# Redesigning a minibinder against a Streptomyces nucleoside deaminase

The target is a nucleoside deaminase from Streptomyces.

Target sequence: MWLAIEQARRNPEWPFGAVIVDTRTGEVLGSGVNTGDDSPLLHGEVVAMNDYVRRQGNQGWADTTLYTTGEPCSMCMSAMAWANLRRVVWASSIDDIRRTGVIQIDLTARQVAASARSFYKPVLLLGGVLADHTNHLFREAQRLRESLPDASGVQHG

Starting binder sequence: QLTPEEVFEILMELLPTRDDFVEVAEELGLDVDDVAEINDDGELVFSLTESQLRRIAKRALEKQ

Backbone model:
């Protein structure tokens, strides 16, 4: 989780950081942070998954764990379901992030995984890991955004 | 301090069957449906918080 938090620090206004590791060894196989200024698809989890594919190819997902600073939104969780990424660990919940002022789709990672149960076979969906640290990051991010308003209308996540 | 991943591995060693997990969750007053699901292959899918994970693991150790 600490490495996902380090990724998140690269975007203080949108501190959604993720890493993908080998579950057995802990080796970092991909990493990313929200780059929503480049594309609304580029959430931290998606950036990390794209980096993983670049490094490892489109294979081996079932032997990895994805760590992310925020509970995956329905877009990112669906991407993990398509990849059969079996272990997902997050810090701040969707509700925690929404309470800081960030717009969130009202659909939990568990609900998305359940909707994909015919093909997606996760082992572990684990929340709340270091949530006190990441909740602080999201609160500080909201303060930064309020001081420097963005007129683009693009939603980040 | 054990990482949440290390705690999960220990839990899987202590509660190797679905019925063992259900028993411990019920003893803690947890609804099993709030912390796990059964996939189409009959396997447990764990969906829980770190706090719930540590509570279940602690109870499982007490039963040794």
């Amino acid at each position: 989780m600490w490495l996902a938090i380090e990724q998140a620090r690269r975007n203080p206004e949108w501190p959604f950081g993720a890493v993908i590791v080998d579950t057995r060894t802990g080796e970092v196989l991909g990493s990313g942070v929200n780059t929503g200024d480049d594309s609304p698809l580029l959430h931290g989890e998606v950036v990390a998954m794209n980096d993983y594919v670049r490094r490892q190819g489109n294979q081996g997902w079932a032997d990895t764990t994805l760590y992310t600073t925020g509970e995956p939104c329905s877009m990112c969780m669906s991407a993990m379901a398509w990849a059969n990424l079996r272990r997902v660990v997050w810090a701040s919940s969707i509700d925690d992030i929404r309470r800081t002022g960030v717009i969130q789709i009202d659909l939990t990672a568990r609900q998305v995984a359940a909707s994909a149960r015919s093909f997606y076979k996760p082992v572990l969906l684990l929340g709340g890991v270091l949530a006190d640290h990441t909740n602080h990051l999201f609160r500080e991010a909201q303060r930064l955004r309020e001081s420097l308003p963005d007129a683009s209308g693009v939603q980040h996540g | 301090q054990l990482t949440p991943e290390e705690v999960f591995e220990i839990l899987m060693e202590l509660l190797p069957t679905r019925d063992d997990f259900v028993e411990v969750a019920e003893e803690l007053g947890l609804d099993v449906d709030d912390v796990a699901e059964i996939n189409d292959d009959g396997e447990l899918v764990f969906s829980l918080t770190e706090s719930q994970l540590r509570r279940i693991a602690k109870r499982a150790l007490e039963k040794q």

All structures and binding effects described here are computed predictions, and none has been measured at the bench.

Round 1. The binder replacements modeled here are F8Y, S47Y and T49M, and they appear to leave binding about level with the parent, the best design so far. Y8 keeps target L124 but loses V123, Y47 lies against target R110 and L125 as the serine does, and M49 settles against target G127. Binder E43 gains a salt bridge to target R86 while binder E37 loses its bridge to R110, so gains and losses may cancel. The starting design remains the parent.

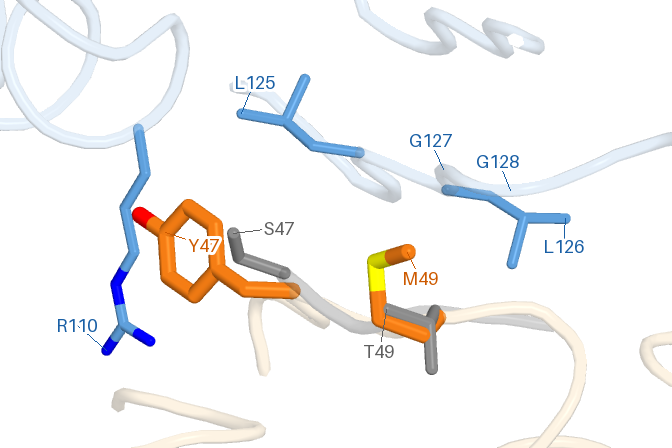
S47Y and T49M near target R110 and L125 to G128, with old side chains gray, new ones orange and target residues blue. Here and below, any dashes link polar atoms that lie close in one sampled model; a bond that most other predictions lack is treated as absent in the text.

Round 2. For E43F, L44F and E50L, the predicted effect is strongly unfavorable. In the parent, E43 and L44 only graze the target, whereas E50 makes a main-chain hydrogen bond with target G127 and rests on V129. The variant cannot be placed reliably, so I can't say which of the new hydrophobic groups is responsible. The parent stays.

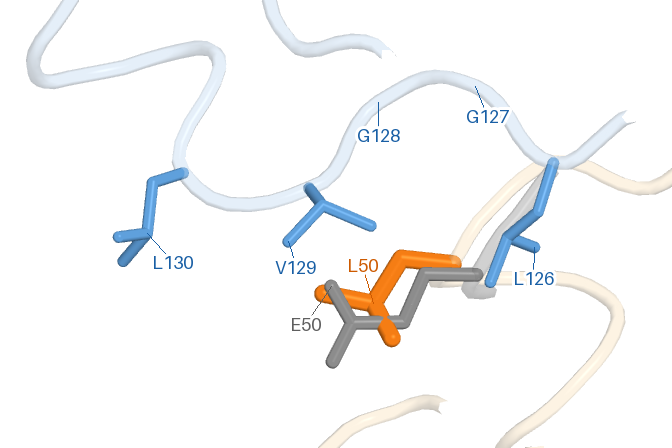
E50L beside target residues L126 to L130.

Round 3. If I had to sum up the prediction for E5F, A36R and L44Y, it'd be much worse. Binder E5 hydrogen-bonds to target Y67, which phenylalanine cannot do, and R36 would bring a positive charge near target R110. Either might hurt, but there is no trustworthy model of the complex to check, and the set is dropped.

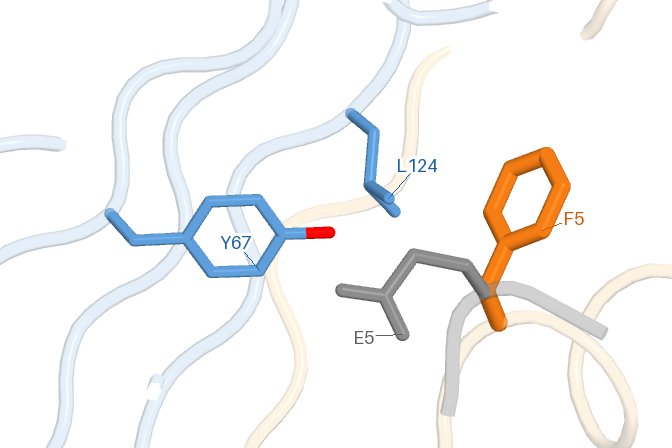
E5F with target Y67 and L124.

Round 4. The P4F, N39W, L48V variant is expected to bind far less tightly than the parent, and is discarded. Binder P4 sits against target V129, N39 skims R117 and K121, and L48 pairs its backbone with L125 and G127. The large new rings may be hard to accommodate, though the variant's position is too uncertain to show that.

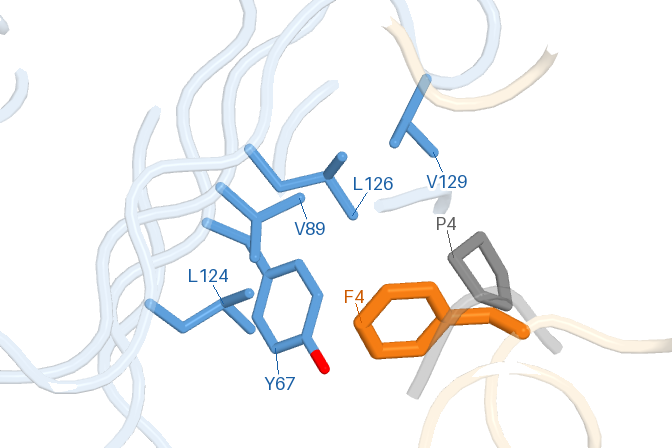
P4F among target Y67, V89, L124, L126 and V129.

Round 5. Modeled together, E43R, V45P, F46L and L53V appear to impair binding severely. In the parent, V45 touches target P122, F46 pairs its backbone with V123 and L125, and L53 covers L126. No convincing complex emerges for the variant. Proline could distort the binder's pairing strand, and the smaller residues at 46 and 53 would offer less hydrophobic surface. The parent stands.

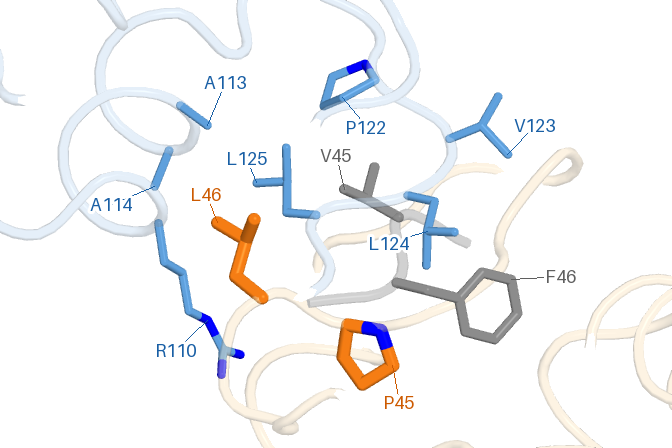
F46L and V45P, overlaid on the parent's pose, with target R110 and P122 to L125.

Round 6. With F8W, L48V and E50Y, the computed effect is very unfavorable. Binder F8 fits against target V123 and L124, where tryptophan may be too bulky, while binder L48 and E50 both hydrogen-bond to the backbone of target G127. The new contacts can't be read with any confidence, and nothing is kept.

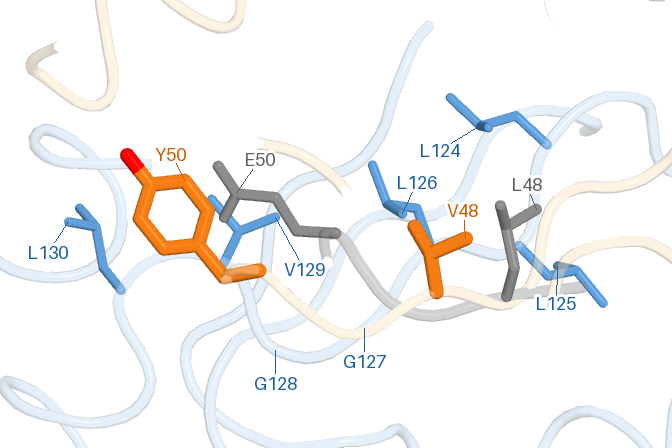
E50Y and L48V along target L124 to L130.

Round 7. My short verdict on D41N, V45I and E50Q is a far poorer prediction, so the parent holds. These look conservative, but neutral asparagine cannot keep binder D41's salt bridge to target K121. The other replacements alter side chains resting on target P122 and V129. Without a dependable placement, the lost charge is only one candidate.

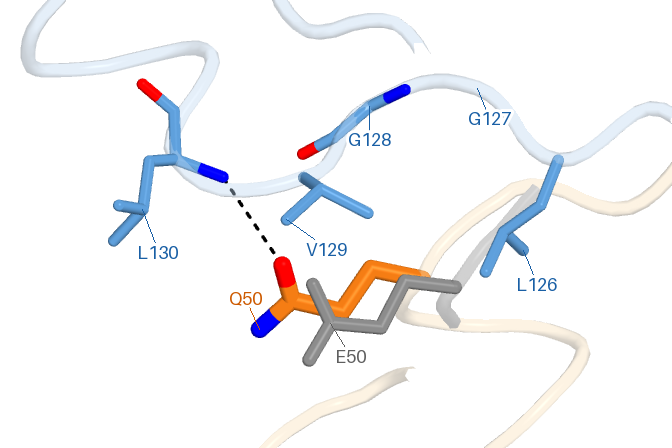
E50Q next to target L126 to L130.

Round 8. A binder carrying E5I, F8V and S47W should, by the calculation, bind much more weakly, and it goes no further. I5 cannot supply the parent's hydrogen bond to target Y67, V8 lacks the ring that covers target V123 and L124, and W47 could crowd target R110 and L125. These are inferences from the parent, since the variant has no well-defined binding mode.

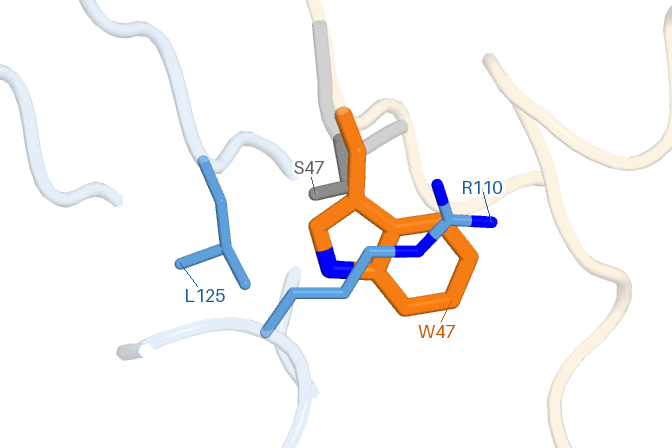
S47W with target R110 and L125.

Round 9. Here the model takes V35A, S47A and E50R, and binding appears to suffer badly. Binder V35 only brushes target R110, S47 lies against R110 and L125, and E50R reverses a charge beside target V129. The variant's docking is unreliable, leaving the cause open and the parent unchanged.

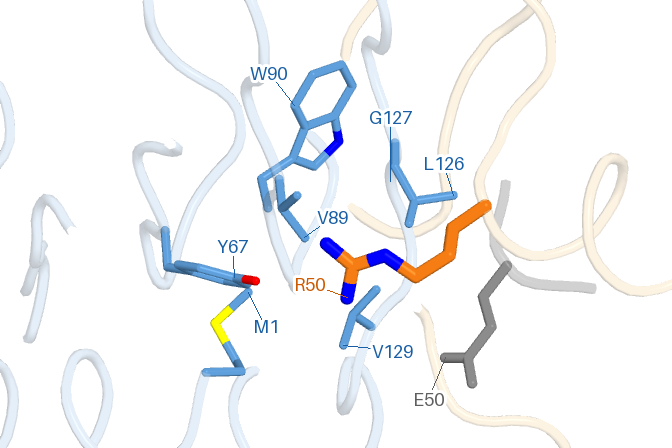
E50R, superimposed on the parent's pose, with target residues including Y67, W90, L126 and V129.

Round 10. For D41E, L48V and E50V, the predicted effect is heavily unfavorable, and they are set aside. E41 keeps the charge that pairs with target K121 but changes its reach, and valine is a poor helix former for position 50 in the binder's third helix. No credible complex is available to test either idea. L48V recurs in poor variants, though always in company.

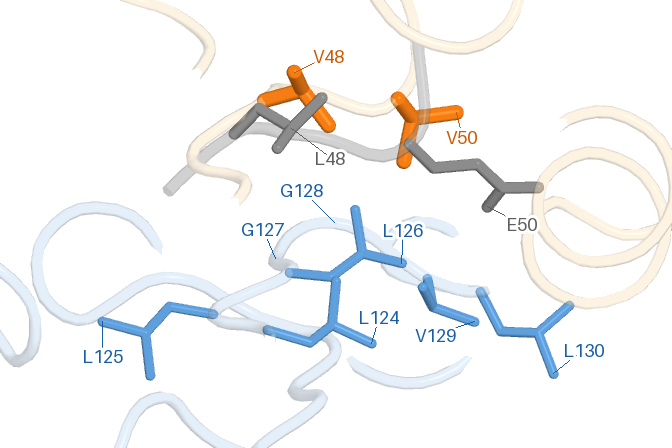
E50V and L48V beside target L124 to L130.

Round 11. In a word, the prediction for E37N, I38E and D41Y is worse. Binder E37 and D41 form salt bridges to target R110 and K121, and I38's backbone hydrogen-bonds to target R117. Both bridging acids go, and the new one at 38 apparently doesn't compensate, although the variant's contacts are uncertain. The parent is retained.

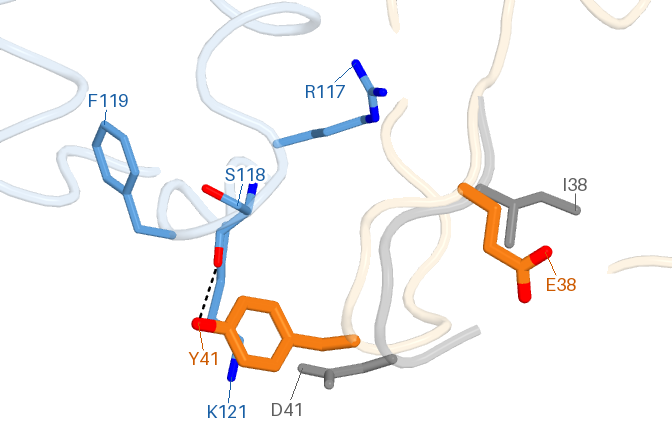
D41Y and I38E near target R117, S118, F119 and K121.

Round 12. The P4V, N39D, S47V variant is predicted to bind far more tightly, and becomes the parent. V4 rests on target L126, where the proline touches V129. D39 now lies against target K121, putting an acid near that lysine. V47 keeps the serine's contacts with target R110 and L125, using a branched hydrophobic side chain well suited to a strand. Any of these could contribute, and the gain comes despite binder I38 losing its hydrogen bond to target R117.

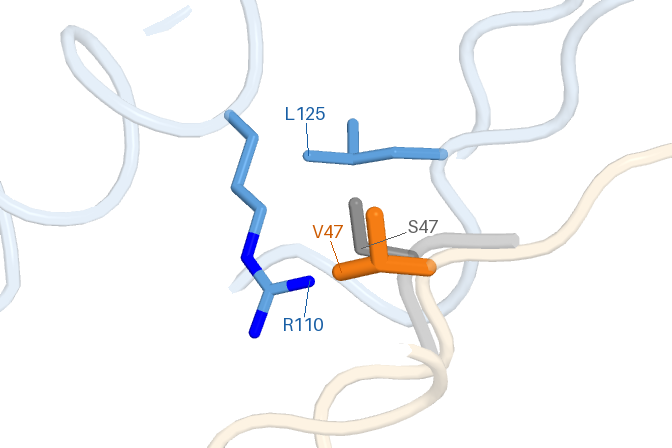
S47V alongside target R110 and L125.

Round 13. What is modeled now is D39W, V47E and L48V, and the set appears to weaken binding sharply. It removes the acid beside target K121 and puts a charge where binder V47 meets the hydrophobic target L125. Nearby target R110 doesn't seem to rescue that glutamate, but the variant can't be positioned well enough to tell. None is adopted.

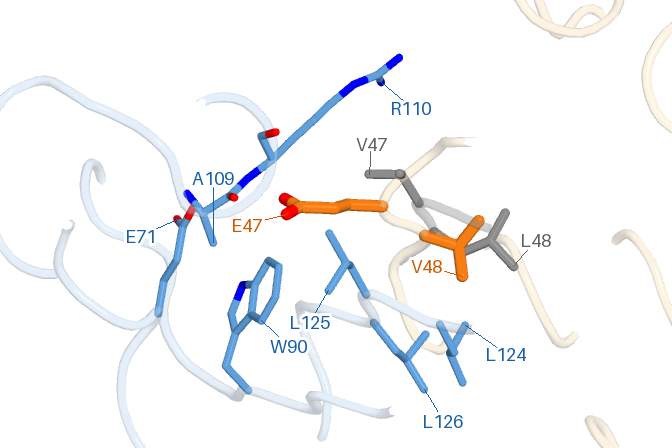
L48V and V47E, laid over the parent's pose, with target residues including R110 and L124 to L126.

Round 14. With E5M, I38V and L44M, the computed effect is favorable, and all three carry forward. M5 gives up the hydrogen bond to target Y67 and only skims target T23, T65, Y67, R87 and L124. Binder residue 38 still has no persistent contact, and 44 still just grazes target P122 and V123. The contacts don't explain the gain, but they suggest the Y67 bond is dispensable.

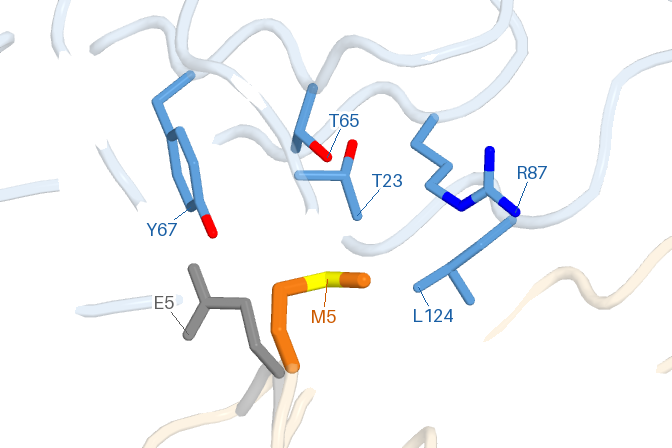
E5M amid target T23, T65, Y67, R87 and L124.

Round 15. Summing up A36V, E37Q, D39A and F46Q, I'd call the prediction much worse. Q37 trades the salt bridge to target R110 for contact with A114, and A39 largely lets go of target K121. Binder residue 36 remains marginal, and Q46 preserves the backbone pairing with target V123 and L125. Losing acids beside basic residues is a plausible cause, as is losing the phenylalanine ring. The parent stays.

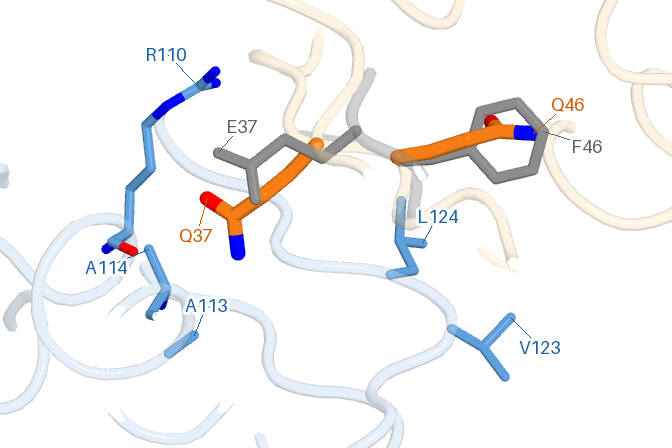
F46Q and E37Q with target R110, A113, A114, V123 and L124.

Round 16. The M5Y, V45I, V47I, E50Y variant is expected to hold the target far less tightly, and is not kept. Y5 settles against target T23 and R24. Both isoleucines retain the valines' partners, and Y50 keeps the backbone bond to target G127 and the contact with V129. With so little lost, the contacts offer no clear explanation.

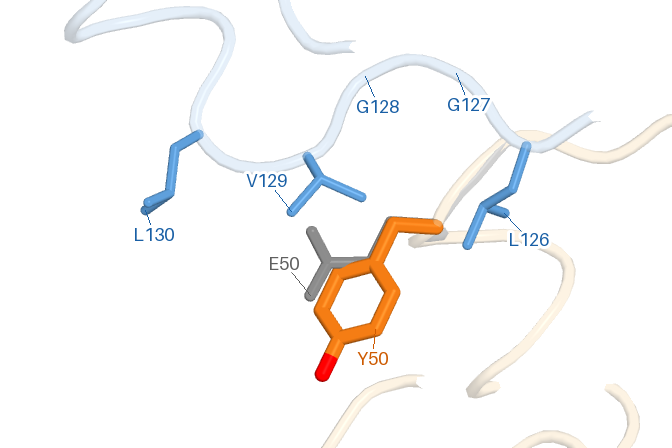
E50Y against target L126 to L130.

Round 17. In the model, D20L, V22A, A36L and E37D appear to enhance binding, giving a new parent. The shorter D37 keeps the salt bridge to target R110 without the glutamate's packing, and L36 hardly reaches that arginine. Positions 20 and 22, in the binder's second helix, make no lasting target contact, and binder V47 loses its hold on target L125. Nothing here accounts for the gain directly; it might come from the binder's own fold.

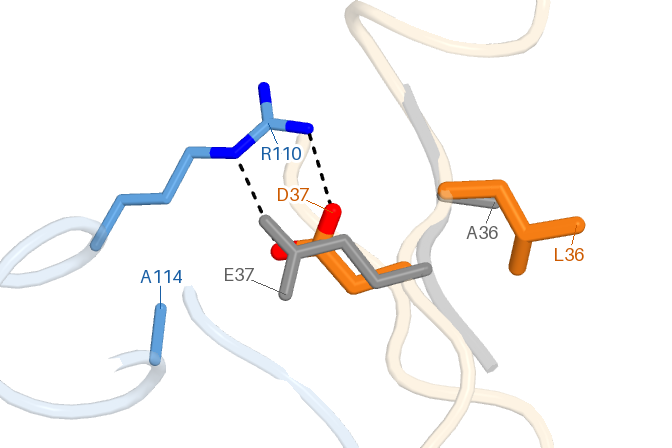
E37D and A36L near target R110 and A114.

Round 18. For F8V, D33L and F46Y, the predicted effect is strongly adverse, and the parent remains. V8 keeps target L124 but no longer reaches V123. Y46 retains its backbone bond to target L125 while losing the one to V123 and the packing against L124. L33 still bonds to target R110 through its backbone, so I suspect the loosened grip around target V123 and L124.

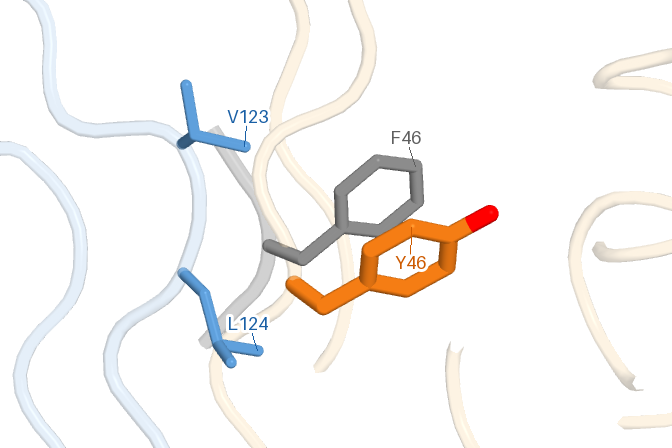
F46Y with target V123 and L124.

Round 19. My one word for Q1S, R18P, D37E and S51R, as computed, is neutral. Binder positions 1, 18 and 51 have no stable target contact before or after, and E37 bridges to target R110 as the aspartate does. Binder D39 and D40 stop packing against target K121 and R117, with no evident net cost. The parent is kept.

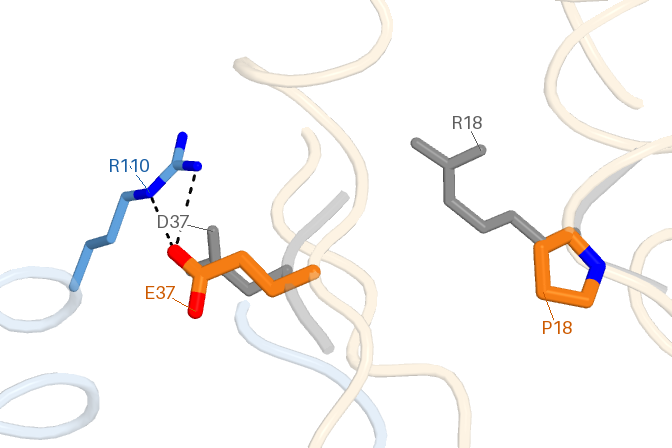
D37E and R18P, shown with target R110.

The best design overall comes from round 17 and is predicted to bind far better than the start, with a confidently modeled interface. It carries P4V, N39D and S47V from round 12, E5M, I38V and L44M from round 14, and D20L, V22A, A36L and E37D from round 17.

Final binder sequence: QLTVMEVFEILMELLPTRDLFAEVAEELGLDVDDVLDVDDDGEMVFVLTESQLRRIAKRALEKQ

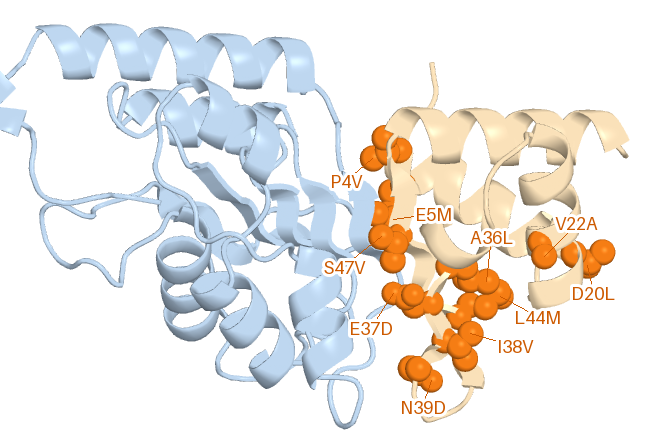
The whole final complex, with the target pale blue, the binder pale orange and side chains that differ from the start as orange spheres.

What the predictions favor is a binder that pairs with the target's strand from V123 to G127, through the backbones of binder F46, L48 and E50. Hydrophobic side chains surround that pairing: binder V4 on target L126 and V129, F8 on V123 and L124, V45 on P122, F46 on L124, and L53 on L126. Compact valines at binder 4 and 47 belong to the largest predicted gain. At binder 8, phenylalanine is retained and tyrosine appears in a neutral set, whereas valine and tryptophan occur only in poor ones.

The predictions also favor an acidic binder segment facing the target's basic residues. Binder 37 bridges to R110, apparently as either aspartate or glutamate, while the backbones of D33 and D34 and the side chain of V47 hold the same arginine. Binder D40 lies against target R117, and D39 and D41 meet K121.

They argue against removing the acids at binder 37, 39 and 41, putting proline or a charge at 45 or 47 respectively, and replacing F46, L48 or E50, since every set that does so is predicted to bind less well. All the replacements come in groups, so these preferences are inferences from combinations, and keeping the backbone pairing does not by itself preserve predicted binding.